# Reshaping a minibinder against a DUF4309 protein

The binder covers a largely hydrophobic surface on the DUF4309 domain-containing protein from Shimazuella alba, made of β-strands, a neighboring helix and the loops around them. The 94-residue minibinder lays two helices across this surface, while the long segment between them pairs a short strand with the target's first strand.

Target sequence: MIIGIHKNRIIDIRYFNPILQKITLEQLKDAGIPDKEYDHMNLDQHFVVYHMGKYKLRMVFPKPTADVPSPNLISVSLVDINYAS

Starting binder: MSPFDRLLSLLARLADLIMNVAADAKNKEEYFDDFFDYFDPATGEFTRDFDGYYTGDEDEDIKYAPVGPSSPIAKLFLKVLSIFFKFVLKKKKQ

Every structure and every effect on binding described here is computed, not measured. Each trial modifies the running best, initially the starting binder, and is compared with it.

## 1. What does M19L do in the first helix?

M19L comes out behind in the prediction. The binder's methionine reaches across the target's I10, I11, I13, Y55 and L78, whereas leucine keeps only Y55. Both are hydrophobic, so the likely problem is shape: a shorter, branched side chain cannot span the same patch.

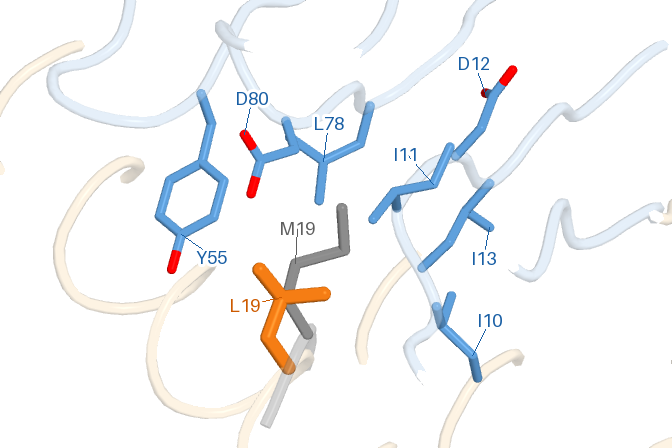
M19L beside the target's I10, I11, I13, Y55 and L78, with the old side chain gray, the new one orange and target residues blue. Each close-up shows one of several predicted models, with close polar atoms joined by dashes; only those that persist from model to model count as bonds in the text.

## 2. How does F87W fare in the second helix?

With F87W, predicted binding is essentially unchanged. Phenylalanine rests against the target's A31, and tryptophan instead donates a hydrogen bond to that residue's backbone. The exchange seems an even one, and F87 stays.

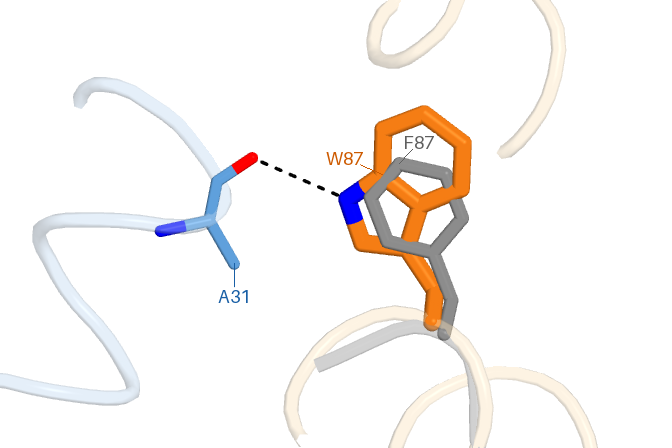
F87W next to the target's A31.

## 3. What follows from T55D in the long loop?

T55D comes out about level in the prediction. The binder's threonine touches the target's F47 and makes a backbone hydrogen bond to H40, while aspartate only grazes the target's R14, H40 and R58. The binder's D57 also loses its salt bridge to R58, so these loop contacts appear dispensable.

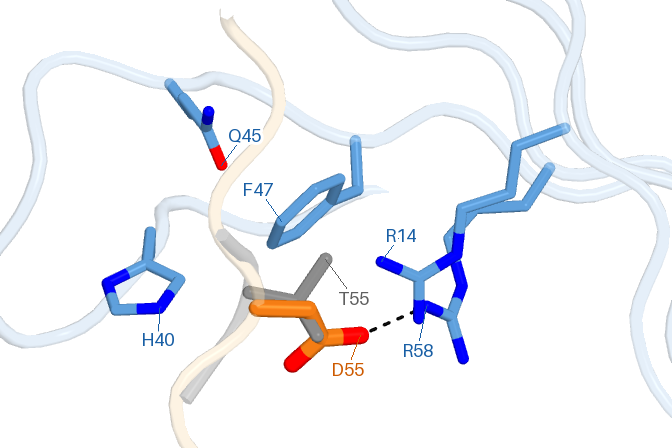
T55D among the target's R14, H40, F47 and R58.

## 4. What does Y64W bring to the binder's strand?

Y64W leaves predicted binding about the same. Tyrosine lies over the target's I3, G4, D12 and R14, hydrogen bonding to the last two. Tryptophan gives up those bonds but extends to the target's I2, so broader coverage may offset the loss. The replacement is not kept.

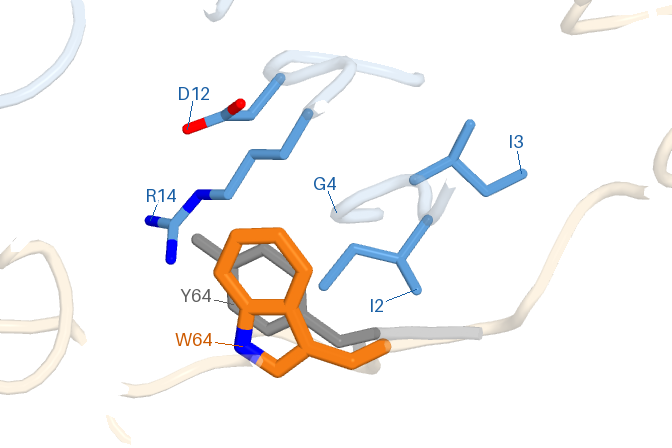
Y64W with the target's I2, I3, G4, D12 and R14.

## 5. How do D59L and A74H work together?

D59L with A74H makes little difference to predicted binding. In the loop, leucine settles against the target's Y83, which aspartate only brushed. In the second helix, histidine meets the target's M1 just as alanine did. Some contacts from the binder's F32, T55 and D57 disappear, and neither replacement is kept.

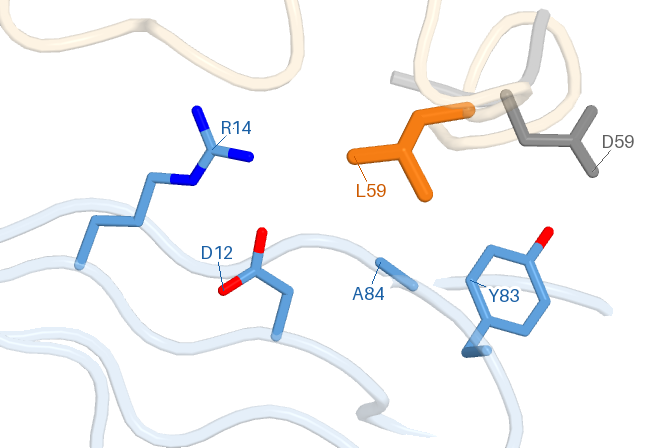
D59L near the target's D12, R14, Y83 and A84.

## 6. What happens with A23E in the first helix?

A23E is predicted to boost binding. Alanine has no lasting contact with the target, but glutamate reaches the target's R9 and hydrogen bonds to the backbone of I10. The binder's K26 also gains contact with the target's I5 and I10.

Although a few other contacts fade, the longer, polar side chain plausibly anchors this end of the helix. The A23E design becomes the running best.

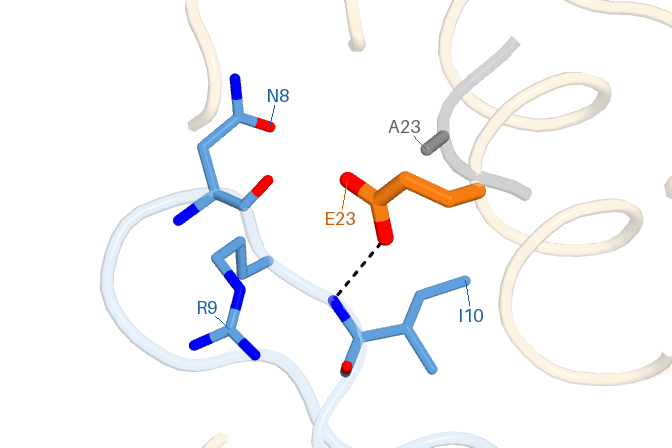
A23E alongside the target's N8, R9 and I10.

## 7. Where do E29L and Y64W take the design?

Together, E29L and Y64W come out ahead in the prediction. Loop residue E29 has no regular partner, and leucine only skims the target's I3. Tryptophan covers the same target residues as tyrosine does here, I2, I3, G4, D12 and R14, without the hydrogen bonds. Elsewhere, the binder's Y31 meets the target's I5, and the backbone at binder residues Y53 and T55 bonds to the target's R14 and H40.

The loop may be better seated, but neither replacement can take the credit: Y64W alone was neutral on the earlier design, and E29L is untested alone. Both join A23E in the running best.

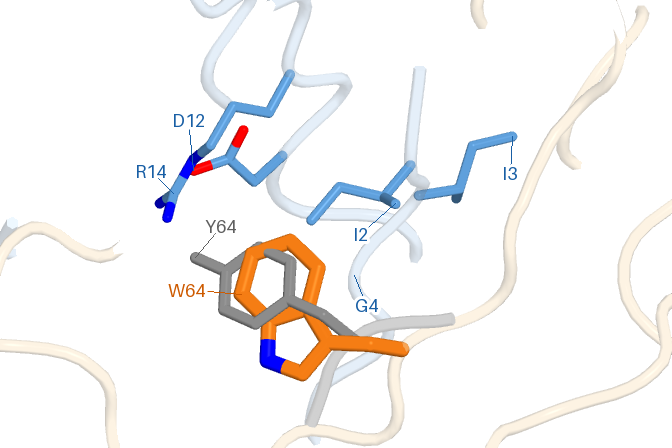
Y64W over the target's I2, I3, G4, D12 and R14.

## 8. What does K91I do near the binder's C-terminus?

Predicted binding barely moves with K91I. Lysine already leans on the target's A31 from the second helix, and isoleucine adds D30. Extra hydrophobic contact at this edge seems to matter little, so lysine stays.

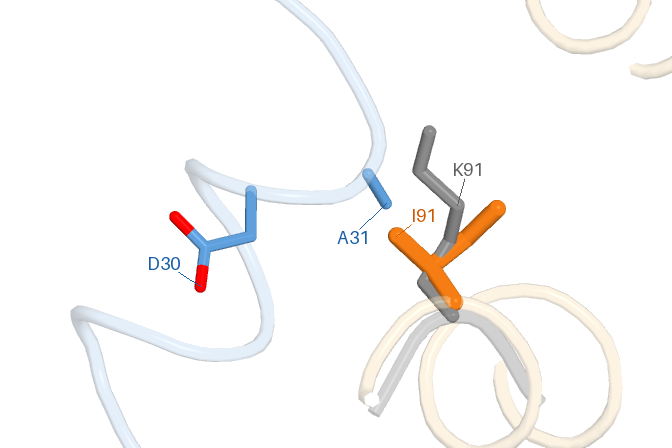
K91I beside the target's D30 and A31.

## 9. How does D59Y affect the loop?

D59Y ties with the running best in the prediction. The binder's aspartate now hydrogen bonds to the target's Y83, whereas tyrosine rests against it. Polar and aromatic contacts appear interchangeable here, and D59 remains.

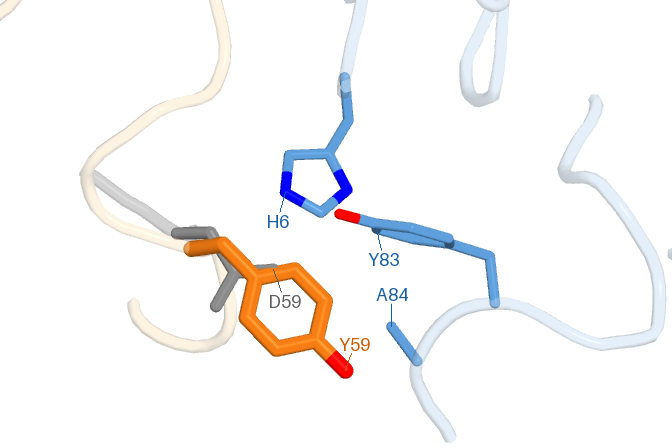
D59Y near the target's H6, Y83 and A84.

## 10. What comes of pairing E23Q with T55D?

Predicted binding is reduced by E23Q with T55D, and both are dropped. Glutamine preserves glutamate's contact and hydrogen bond with the target's I10. Aspartate loses threonine's hold on the target's H40 and F47, and the binder's neighboring Y53 and Y54 let go of the target's R14, F16 and Q45, though new contacts form elsewhere.

The disturbed loop could be responsible, but so could the lost charge at binder position 23. T55D was neutral on the starting design, and this pair cannot separate the two explanations.

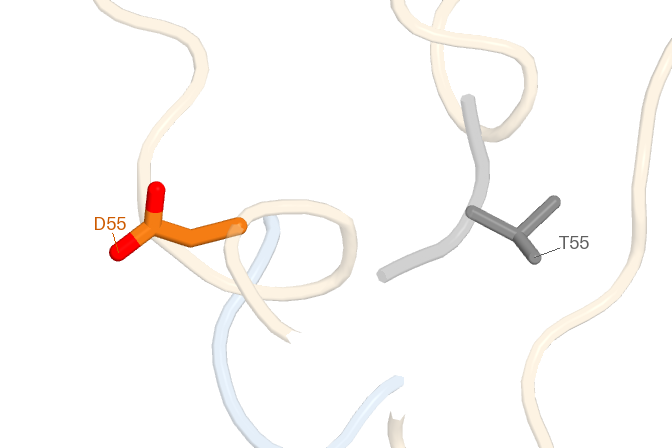
T55D, with the old binder laid onto the new pose and no target residue close enough to draw.

## 11. What is the effect of D59Y with I62V?

D59Y with I62V has no clear effect on predicted binding, and neither is kept. Tyrosine swaps the hydrogen bond to the target's Y83 for contact with Y83 and I11. Valine, just before the binder's strand, retains isoleucine's target partners G4 and H6 and adds I5 and I11. The binder's D57 gains a salt bridge to the target's R58, while its D61 loses a hydrogen bond to H6, so the changes may cancel.

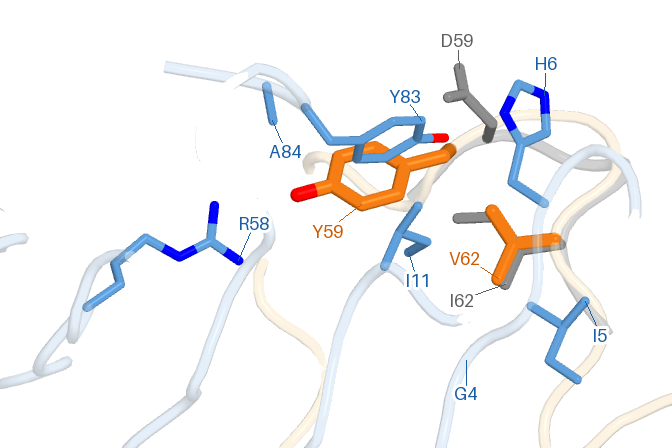
I62V and D59Y among the target's G4, I5, H6, I11 and Y83.

## 12. And if I62V is paired with G52N?

The prediction puts G52N with I62V on a par with the running best, which stays. The loop glycine lightly touches the target's I2 and F16, whereas asparagine finds no consistent partner. Valine again adds the target's I11 to G4 and H6. The binder's Y53 and D61 lose contact with the target's F16 and H6, at no evident net cost.

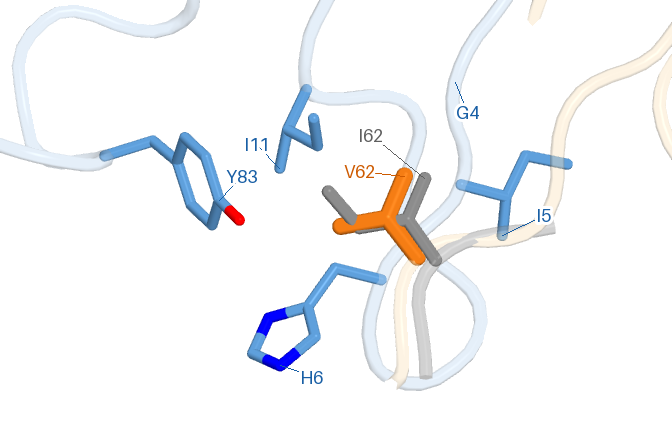
I62V with the target's G4, I5, H6, I11 and Y83.

## 13. How does the second helix respond to L78K?

L78K leaves predicted binding much as it was and is not adopted. The binder's leucine touches the target's M1 and Y15, while lysine keeps only Y15. Contacts also shift at the binder's F84 and F85. Lysine may be tolerated because its hydrocarbon stem can lie against the ring while its charge stays in water.

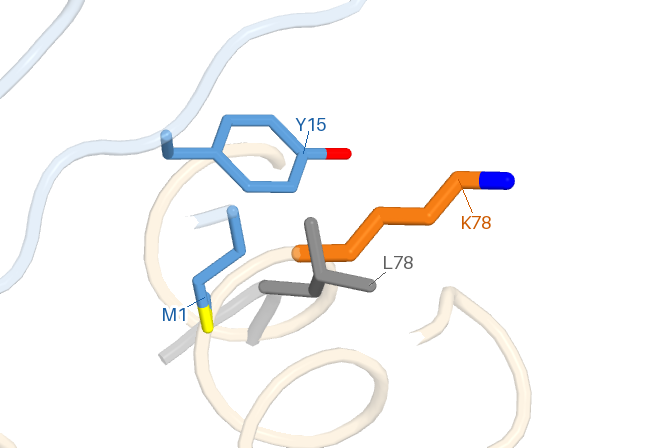
L78K next to the target's M1 and Y15.

## 14. What do L8A and F85R do to the two helices?

L8A with F85R falls far behind in the prediction. In the first helix, leucine contacts the target's Y50 and M52, while alanine scarcely reaches M52. In the second, phenylalanine nestles among the target's I23, M59, L73 and V76. Arginine retains only I23 and brings its positive charge close to the target's K22.

Lost hydrophobic packing and charge repulsion are both plausible causes, though each replacement's share is unknown. Neither goes forward.

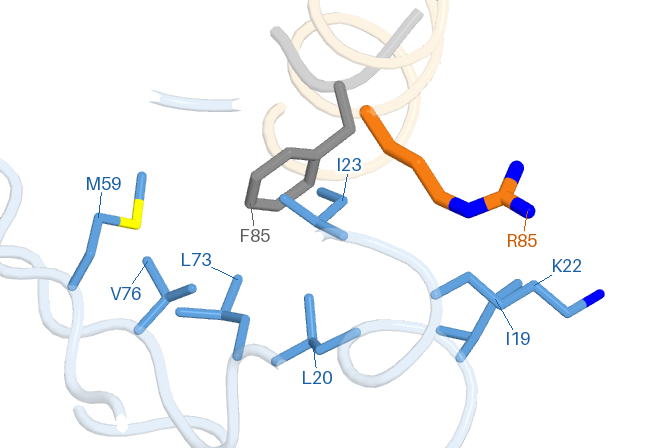
F85R among the target's K22, I23, M59, L73 and V76.

## 15. What does A42K change in the loop?

Predicted binding holds steady with A42K. Neither alanine nor lysine makes a persistent contact with the target, which probably explains the indifference. The binder's D51 gains the target's F16 and its Y54 loses Q45, and alanine stays.

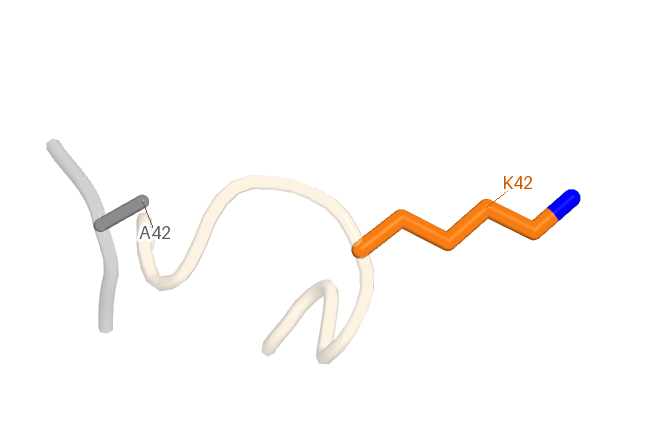
A42K, with the old binder laid onto the new pose and no target residue near enough to show.

## 16. How does A22Q play out in the first helix?

A22Q is predicted to diminish binding and is set aside. Alanine sits just within reach of the target's I3, I10 and I13. Glutamine meets the target's R9 instead, and the binder's E23 loses both its contact and its hydrogen bond with I10. The larger side chain may push this end of the helix out of position.

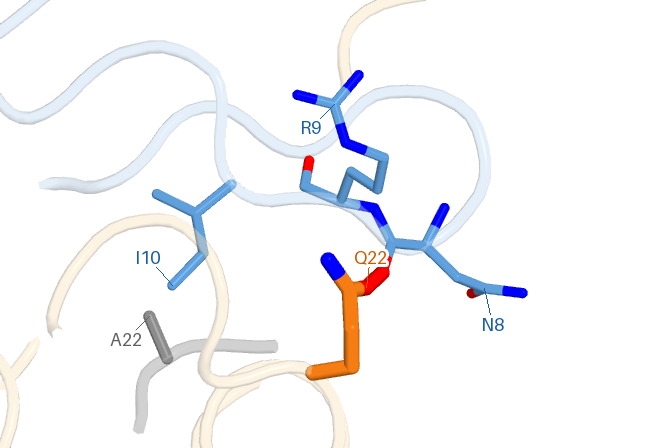
A22Q near the target's N8, R9 and I10, with the old binder laid onto the new pose.

## 17. What does I62V do by itself?

Alone, I62V is neutral in the prediction. Valine keeps the target's G4 and H6 and picks up I11, and the binder's D57 forms a salt bridge with the target's R58. Either branched hydrophobic side chain seems to fit, and isoleucine remains.

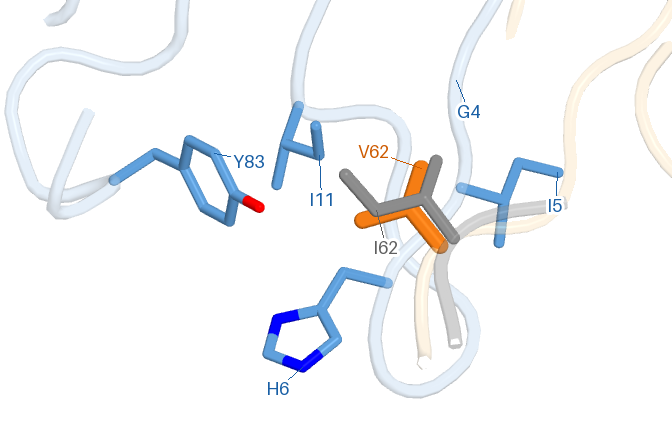
I62V beside the target's G4, H6 and I11.

## 18. What happens with F4H at the start of the first helix?

F4H gives about the same predicted binding, so it is not retained. Histidine touches the target's A31, G32 and Y50, just as phenylalanine does, while some distant loop contacts reshuffle. A flat ring may be enough here, even a more polar one.

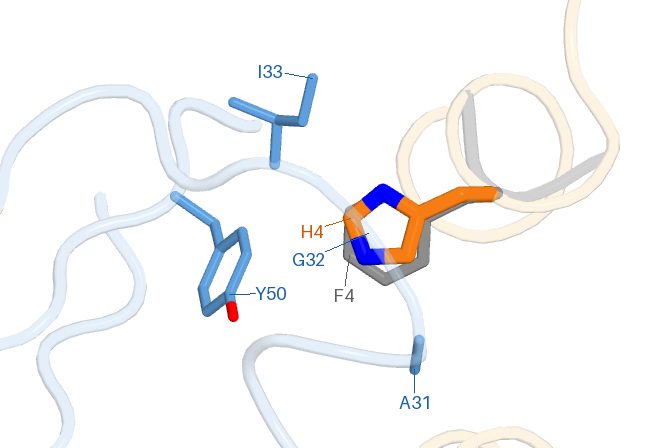
F4H against the target's A31, G32 and Y50.

## 19. How do A12S and A15S sit against the target?

With A12S and A15S, predicted binding is effectively unchanged. Both first-helix serines preserve the alanines' contacts, S12 with the target's M52 and S15 with its Y55 and L78. S12 adds a hydrogen bond to the backbone of M52, which may only repay the cost of taking a hydroxyl out of water. Neither is kept.

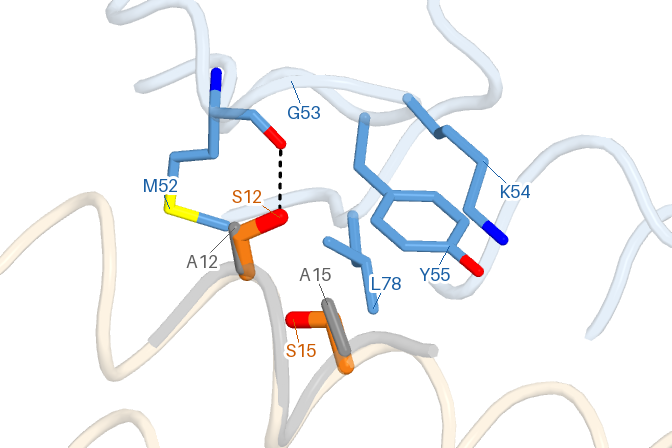
A12S and A15S beside the target's M52, Y55 and L78.

## What the target wants from a binder

The best design overall comes from trial 7. It carries A23E, E29L and Y64W, and it comes out ahead of the starting binder in the prediction, with a confidently modelled interface.

Final binder: MSPFDRLLSLLARLADLIMNVAEDAKNKLEYFDDFFDYFDPATGEFTRDFDGYYTGDEDEDIKWAPVGPSSPIAKLFLKVLSIFFKFVLKKKKQ

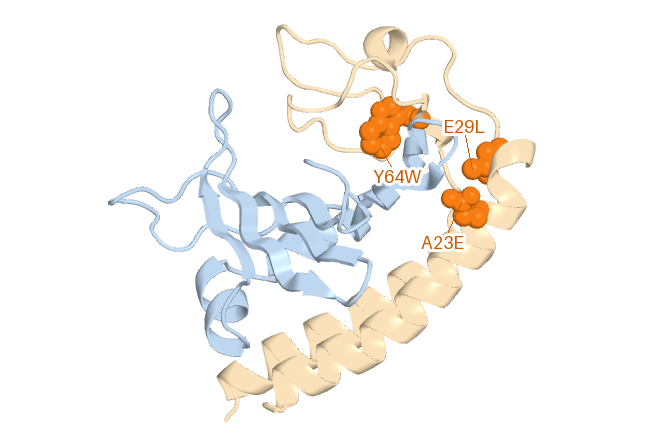
The whole final complex, with the target pale blue, the binder pale orange and the side chains that differ from the start as orange spheres.

The predictions favor hydrophobic faces on both binder helices. In the first, L8 meets the target's Y50 and M52, and the long, flexible M19 spans the target's I13, Y55 and L78. In the second, F77, L81, F84, F85 and V88 cover a patch that includes the target's Y15, I23, L28, M59 and V76. Small residues suit binder positions 12, 15 and 22, and glutamate at 23 reaches the backbone of the target's I10.

Between the helices, the modelled binder pairs its backbone at K63, A65 and V67 with the target's I5, I3 and M1. It wants a large aromatic at 64, with the favored design combining W64 and L29. Binder positions 4, 42, 59, 62, 78, 87 and 91 tolerate the alternatives tried, but added contacts there bring no predicted gain.

The predictions argue against leucine at binder position 19, glutamine at 22, and E23Q combined with T55D. Above all, they disfavor shrinking L8 while putting a positive charge at 85, where the target offers a hydrophobic pocket bordered by its own K22.